The binder covers a patch of strands and loops on the 1.3S subunit of methylmalonyl-CoA carboxyltransferase from Rothia, where exposed leucine and isoleucine side chains lie among polar and charged ones. The binder is a nanobody, and each mutant of it is compared with the working design, the best one up to that point. All structures and changes in binding come from computer predictions, with nothing measured at the bench.

Target sequence: MPQNSNSPQHPNEHTLHSNQDDLGPTIVCAPFAGYLTLLVGQGEHVDAGQKLAIVEALKVETLVTARTHGRVGRITHTDGSYVTGGQLLLTIVPE

Starting nanobody: EVQLVESGGGLVQPGGSLTLSCAASGFTREILKMAWYRQAPGKKRELVAGVSSKGMTSYMDSVKGRFTISRDNAKNSVYLQMNSLRAEDTAVYYCAALVERSPKRVLRYWGQGTLVTVSS

This is the structural model for those sequences.
């Protein structure tokens, strides 16, 4: 089963995970370093595409959106705090 | 064209209460979040409380249980009920609104601020 890998892969690795069934929470990470604005709270239902947060760096503001539907699980940073790129912001739990 | 107008600041004794109000006008797009920030002299502006368009609220730790933020989407207004006020709550309080400018971009608008002084 392919996992996310840092190394270049054979051409057939572009096959996505066959299903997103029951693999646990979706991890939502900061796209880059900046100040966090939360748009959702723990326990809130979200749909795919729903706006979750904004990360704001010098002259760059990016909306962070949900890849999946579910319920917001753990939120790991406070609203208004500074985060670094790749840092876990929150999870989306199936259901 | 767009405006945020704060009101309700003033001088109050420790343990007292104030309600801050902020009215937003001139906005043509949905306001994703409204929030109250405060800035005391010599300190960084800090987020006090926020409320999303869907009613999700957040509070800084030192005000939880004492402050309540609420939002009236029909009037584009946000309120901060401040109870059990302490000297450390003395600051200029600013209303802010976060608005989607484009699919990936947002703008944050600021009011002019209202002074809250908590003093014996």
């Amino acid at each position: 089963m392919p996992q996310n890998s840092n190394s270049p892969q054979h051409p057939n690795e572009h096959t996505l995970h066959s299903n997103q069934d029951d693999l646990g929470p979706t991890i939502v990470c900061a796209p880059f370093a900046g100040y966090l604005t939360l748009l959702v709270g723990q326990g809130e239902h979200v749909d795919a595409g729903q706006k979750l947060a904004i990360v704001e760096a010098l002259k760059v503001e990016t909306l962070v959106t949900a890849r999946t539907h579910g319920r917001v699980g753990r939120i790991t940073h406070t609203d208004g705090s500074y985060v670094t790129g790749g840092q876990l912001l929150l999870t989306i739990v199936p259901e | 064209e767009v405006q945020l107008v704060e009101s309700g600041g003033g001088l109050v004794q420790p343990g007292g209460s104030l309600t801050l109000s902020c009215a937003a006008s001139g906005f043509t797009r949905e306001i994703l979040k409204m929030a109250w920030y405060r800035q005391a002299p010599g300190k960084k502006r800090e987020l006090v409380a926020g409320v999303s368009s869907k009613g999700m609220t957040s509070y800084m730790d030192s005000v939880k249980g004492r402050f309540t933020i609420s939002r009236d989407n029909a009037k584009n207004s946000v309120y901060l009920q401040m109870n059990s006020l302490r000297a450390e709550d003395t600051a200029v309080y600013y209303c802010a609104a976060l608005v989607e400018r484009s699919p990936k971009r947002v703008l944050r608008y600021w009011g002019q601020g209202t002074l809250v002084t908590v003093s014996s």

Residues are numbered sequentially along each chain, without an antibody numbering scheme.

What does V106E, an acid in place of a valine in CDR3, do?

Result: Predicted binding is about the same. The binder's V106 rests against target I54, E61 and L63, while the glutamate keeps only I54, so the other two contacts seem dispensable here. The valine stays.

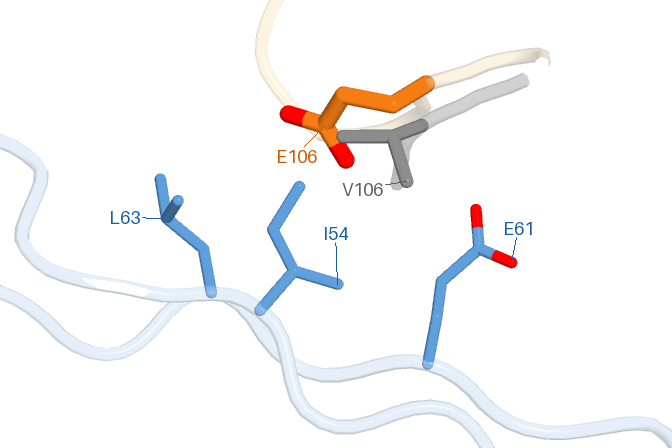
V106E beside target I54, E61 and L63, with the old side chain in gray, the new one in orange and target residues in blue. Throughout, dashed lines are the polar contacts of just the one model drawn; the text counts only contacts that most of the models share.

How does K33L in CDR1 fare?

Result: It ranks far worse. The binder's K33 lies against target T37 and L39, hydrogen bonds to the backbone of L38 and forms a salt bridge with D79. The mutant cannot be placed reliably on the target, probably because leucine offers hydrocarbon but can make neither polar interaction.

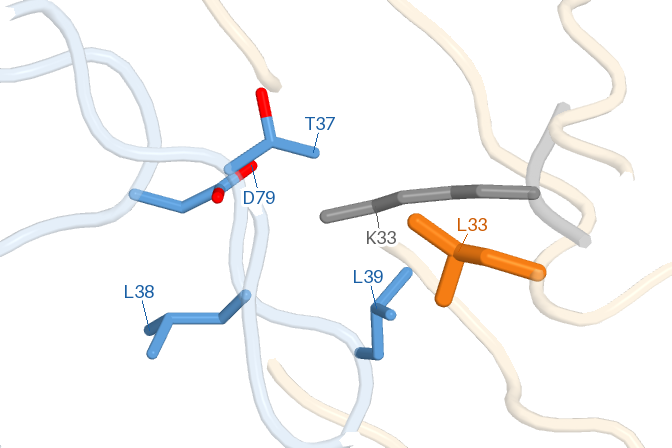
K33L with target T37, L38, L39 and D79.

What about K33D/R105K, with one substitution in CDR1 and one in CDR3?

Result: The pair is predicted to bind far worse, and its placement is uncertain. The binder's R105 only grazes target E61, whereas aspartate at 33 would trade the salt bridge with target D79 for like charges. That makes K33D the likelier cause, though this mutant does not separate the two.

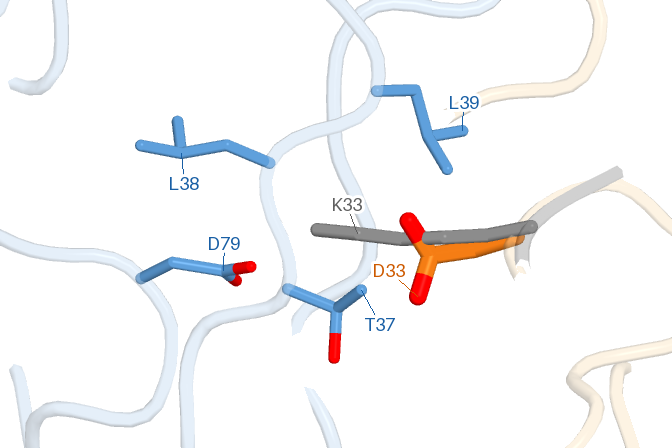
K33D with target T37, L38, L39 and D79.

What happens with E100Y, which puts an aromatic ring in CDR3?

Result: The ranking hardly moves, and E100 is retained. Its salt bridge with target K51 gives way to tyrosine packing against K51 and L63, while the binder's E30 picks up a salt bridge with K51. These gains may offset the loss.

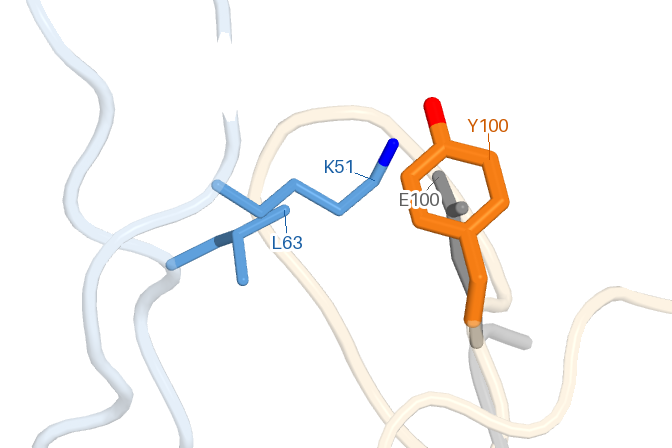
E100Y near target K51 and L63.

How does L32P in CDR1 compare?

Result: The predicted effect is strongly negative. The binder's L32 leans on target K51, and the proline mutant yields no dependable model of the complex. Proline restricts the backbone and lacks an amide hydrogen, so it may distort the loop that also carries K33.

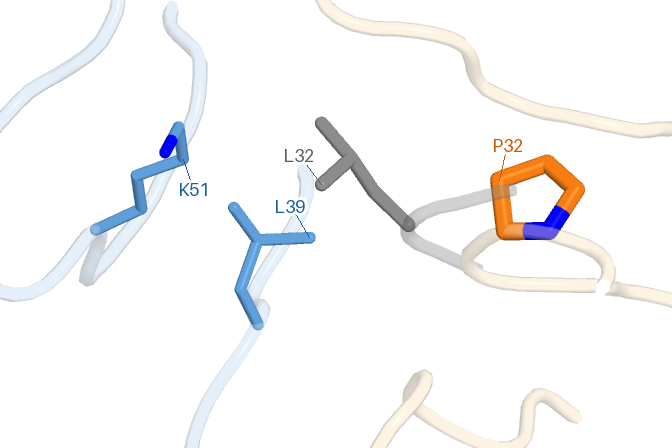
L32P laid onto the earlier design's pose, with target L39 and K51.

What does R105K do on its own?

Result: It ranks level with the working design and is not adopted. Arginine and lysine alike just brush target E61 from this CDR3 position. This points to K33D as the source of the earlier pair's decline.

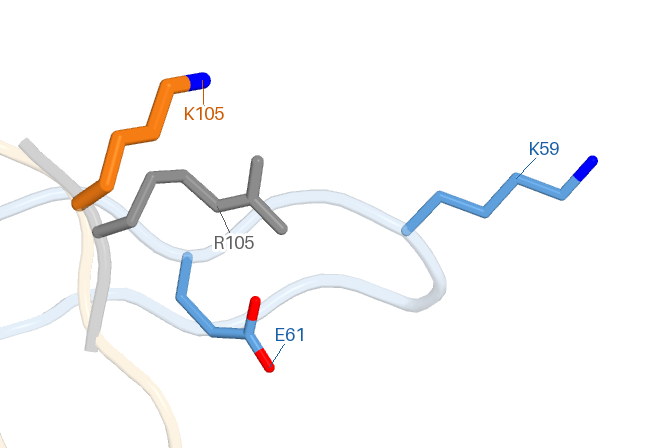
R105K near target K59 and E61.

And K33A/R108Q, which removes a positive charge from both CDR1 and CDR3?

Result: This mutant scores far below the working design, with no trustworthy binding geometry. Alanine cannot reproduce the lysine's bonds to target L38 and D79. The binder's R108 hydrogen bonds to target T37 and forms a salt bridge with E56, which neutral glutamine could not keep. Either substitution, or both, could be responsible.

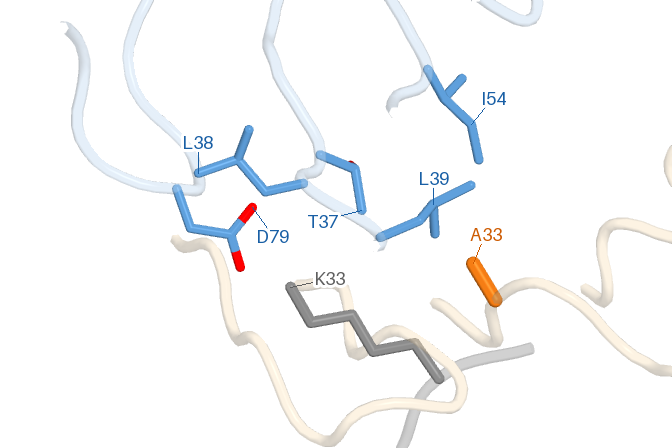
K33A with target T37, L38, L39, I54 and D79.

What follows from E100R, a charge reversal in CDR3?

Result: It is predicted to weaken binding. The glutamate pairs with target K51, and the arginine mutant has no clear placement. Since tyrosine is tolerated here, repulsion from K51 is a more plausible reason than loss of the salt bridge alone.

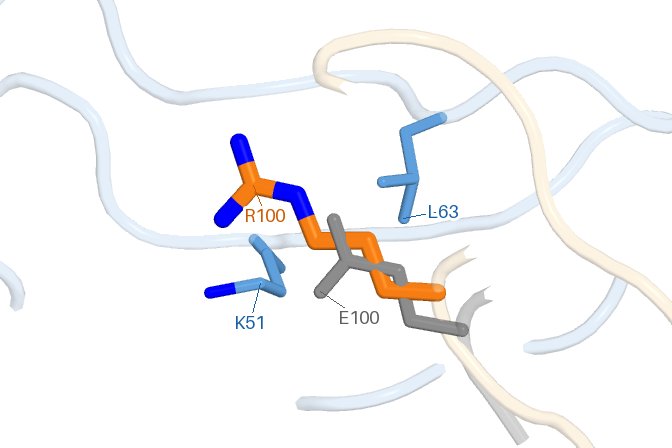
E100R near target K51 and L63.

How does S52T, one extra methyl group in CDR2, fare?

Result: It ranks better and becomes the working design. Serine scarcely reaches target L39, whereas threonine packs against it, plausibly covering more of that hydrophobic side chain. The gain comes even though the binder's L32 loses its packing with target K51, and its M56 with target L39.

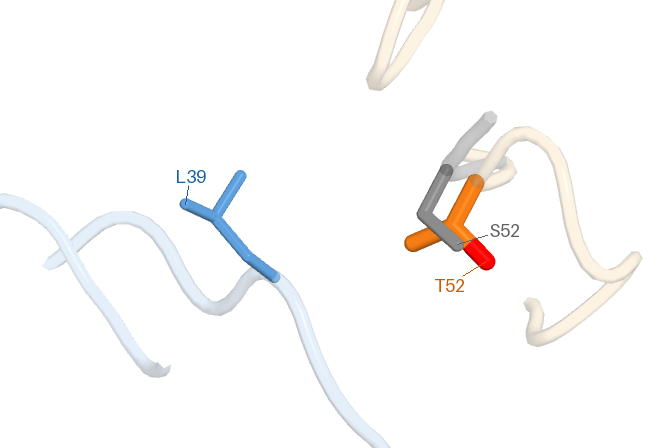
S52T beside target L39.

What does E100S/S102G do, with two smaller residues in CDR3?

Result: The predicted effect is positive, and both substitutions are carried forward. The binder's E100 had both packing and a salt bridge with target K51. Now S100 hydrogen bonds to that lysine, as does the backbone of G102, where the former serine made only marginal contact. Glycine's flexibility may help turn the backbone toward K51, but neither substitution can be credited alone.

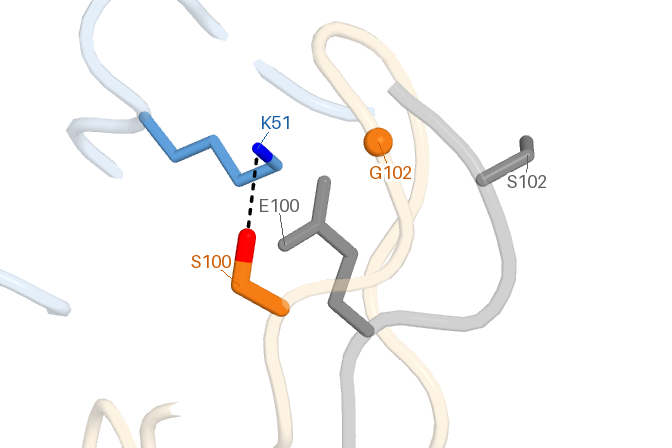
E100S/S102G around target K51.

What about S58T, an extra methyl group elsewhere in CDR2?

Result: Predicted binding is essentially unchanged, so S58 stays. Both residues sit against target D79 and hydrogen bond to it, suggesting that the shared hydroxyl is what counts. A new contact between the binder's M56 and target V40 brings no evident benefit.

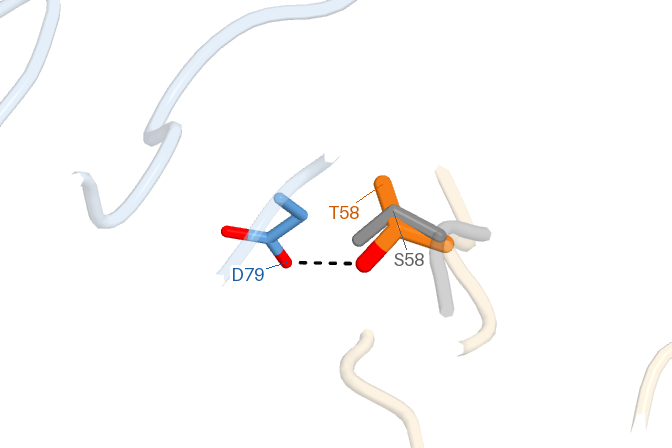
S58T beside target D79.

How does L32I, an exchange of isomers in CDR1, compare?

Result: It is predicted to strengthen binding and joins the working design. By this stage the leucine only skims target K51, while isoleucine settles against target L39. Branching closer to the backbone seems to put its carbons within reach of the leucine that the binder's K33 and T52 also contact.

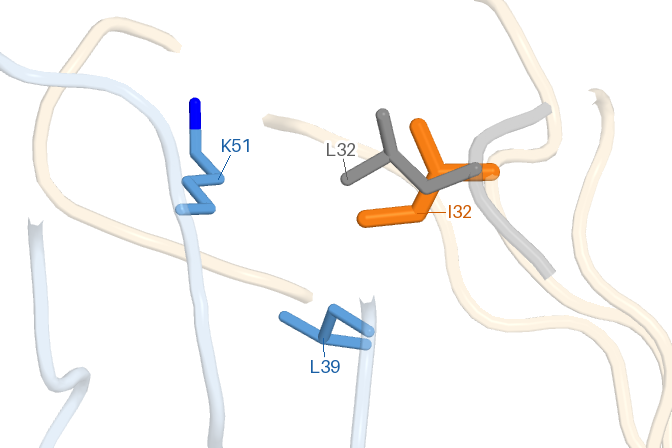
L32I with target L39 and K51.

What happens with I32W at the same position?

Result: The mutant ranks far worse, and isoleucine remains. Tryptophan lies against target K51 and gives up the contact with L39. Its large ring probably cannot fit where the compact isoleucine does.

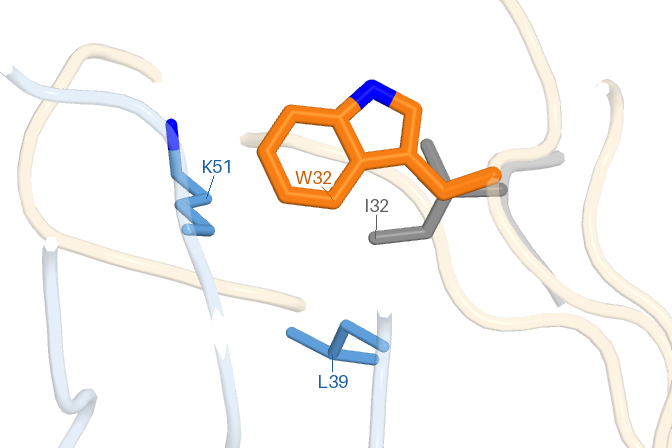
I32W with target L39 and K51.

What is the effect of K54H in CDR2?

Result: It scores below the working design. The binder's K54, which hydrogen bonds to target Q50 in the starting model, now lies along target E44 and forms a salt bridge with it. Histidine hardly meets E44, and being shorter and mostly uncharged, it is presumably a poorer partner for the acid.

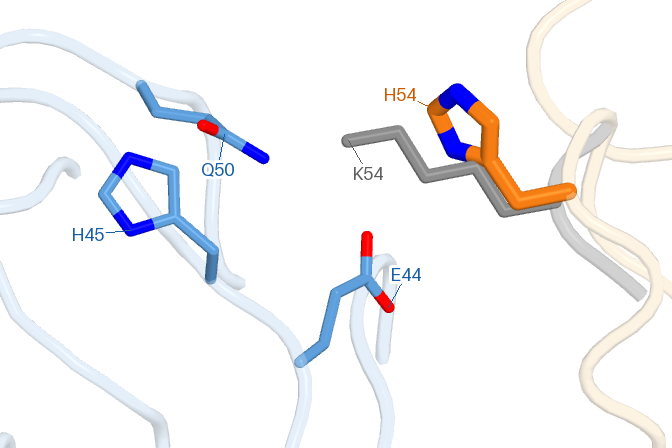
K54H with target E44, H45 and Q50.

What does R105M, an uncharged replacement in CDR3, do?

Result: The predicted effect is neutral, and R105 is kept. Either side chain makes only glancing contact with target K51 and L63, consistent with a position at the edge of the interface.

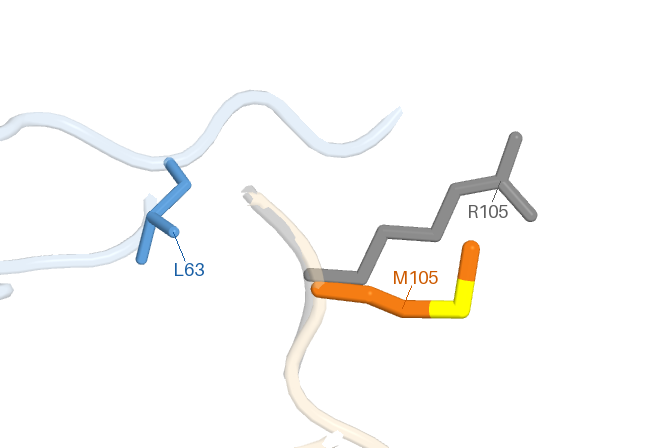
R105M near target L63.

How does L98F/R105M, with both substitutions in CDR3, fare?

Result: It ranks about the same and is not carried forward. The binder's L98 now sits only loosely near target T37, L39 and I54, and phenylalanine closes the gap to T37 and I54. The binder's V106 also gains contact with target L63, while M105 stays peripheral. The contacts do not explain why the added packing brings no gain.

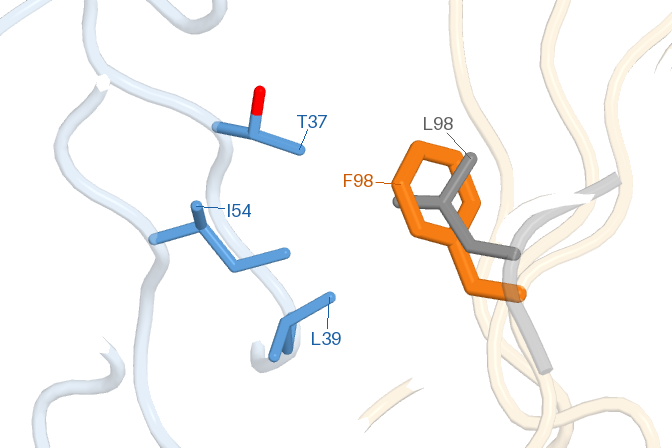
L98F with target T37, L39 and I54.

The best design of the series carries L32I/S52T/E100S/S102G. It ranks far better than the start, and its interface is predicted with moderate confidence.

Final nanobody: EVQLVESGGGLVQPGGSLTLSCAASGFTREIIKMAWYRQAPGKKRELVAGVTSKGMTSYMDSVKGRFTISRDNAKNSVYLQMNSLRAEDTAVYYCAALVSRGPKRVLRYWGQGTLVTVSS

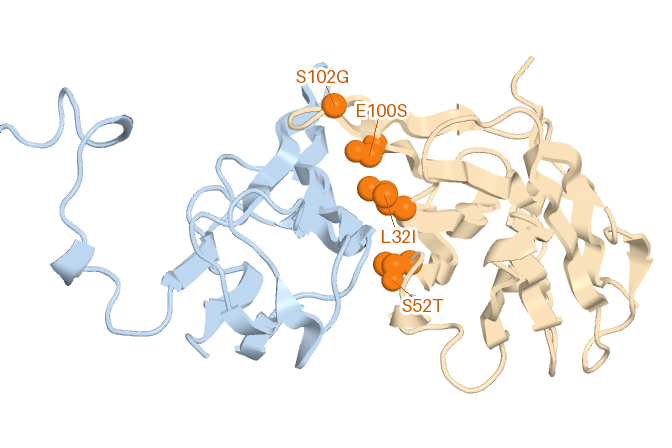
The whole final complex, with the target in pale blue, the binder in pale orange and the side chains that differ from the start as orange spheres.

What does this target want from a binder?

The predictions favor a lysine at binder position 33, able to lie across target T37 and L39 while bonding to the L38 backbone and D79. Every mutant lacking it ranks far worse. Nearby, they favor compact, beta-branched side chains against target L39: isoleucine at 32 and threonine at 52.

Around that center, the models favor polar partners for the target's charges. These are lysine at binder position 54 for target E44, serine or threonine at 58 for target D79, and serine at 100 together with glycine at 102 for target K51. The binder's R108 pairs with target E56 and E61, its framework L47 covers D79 and G80, and its M56 covers V40 and G41, although no mutant isolates these three.

The substitutions to avoid, on these predictions, are proline or tryptophan at binder position 32, replacement of K33, histidine at 54 and arginine at 100. Those tried at 98, 105 and 106 leave predicted binding about where it is, even when they add or remove packing.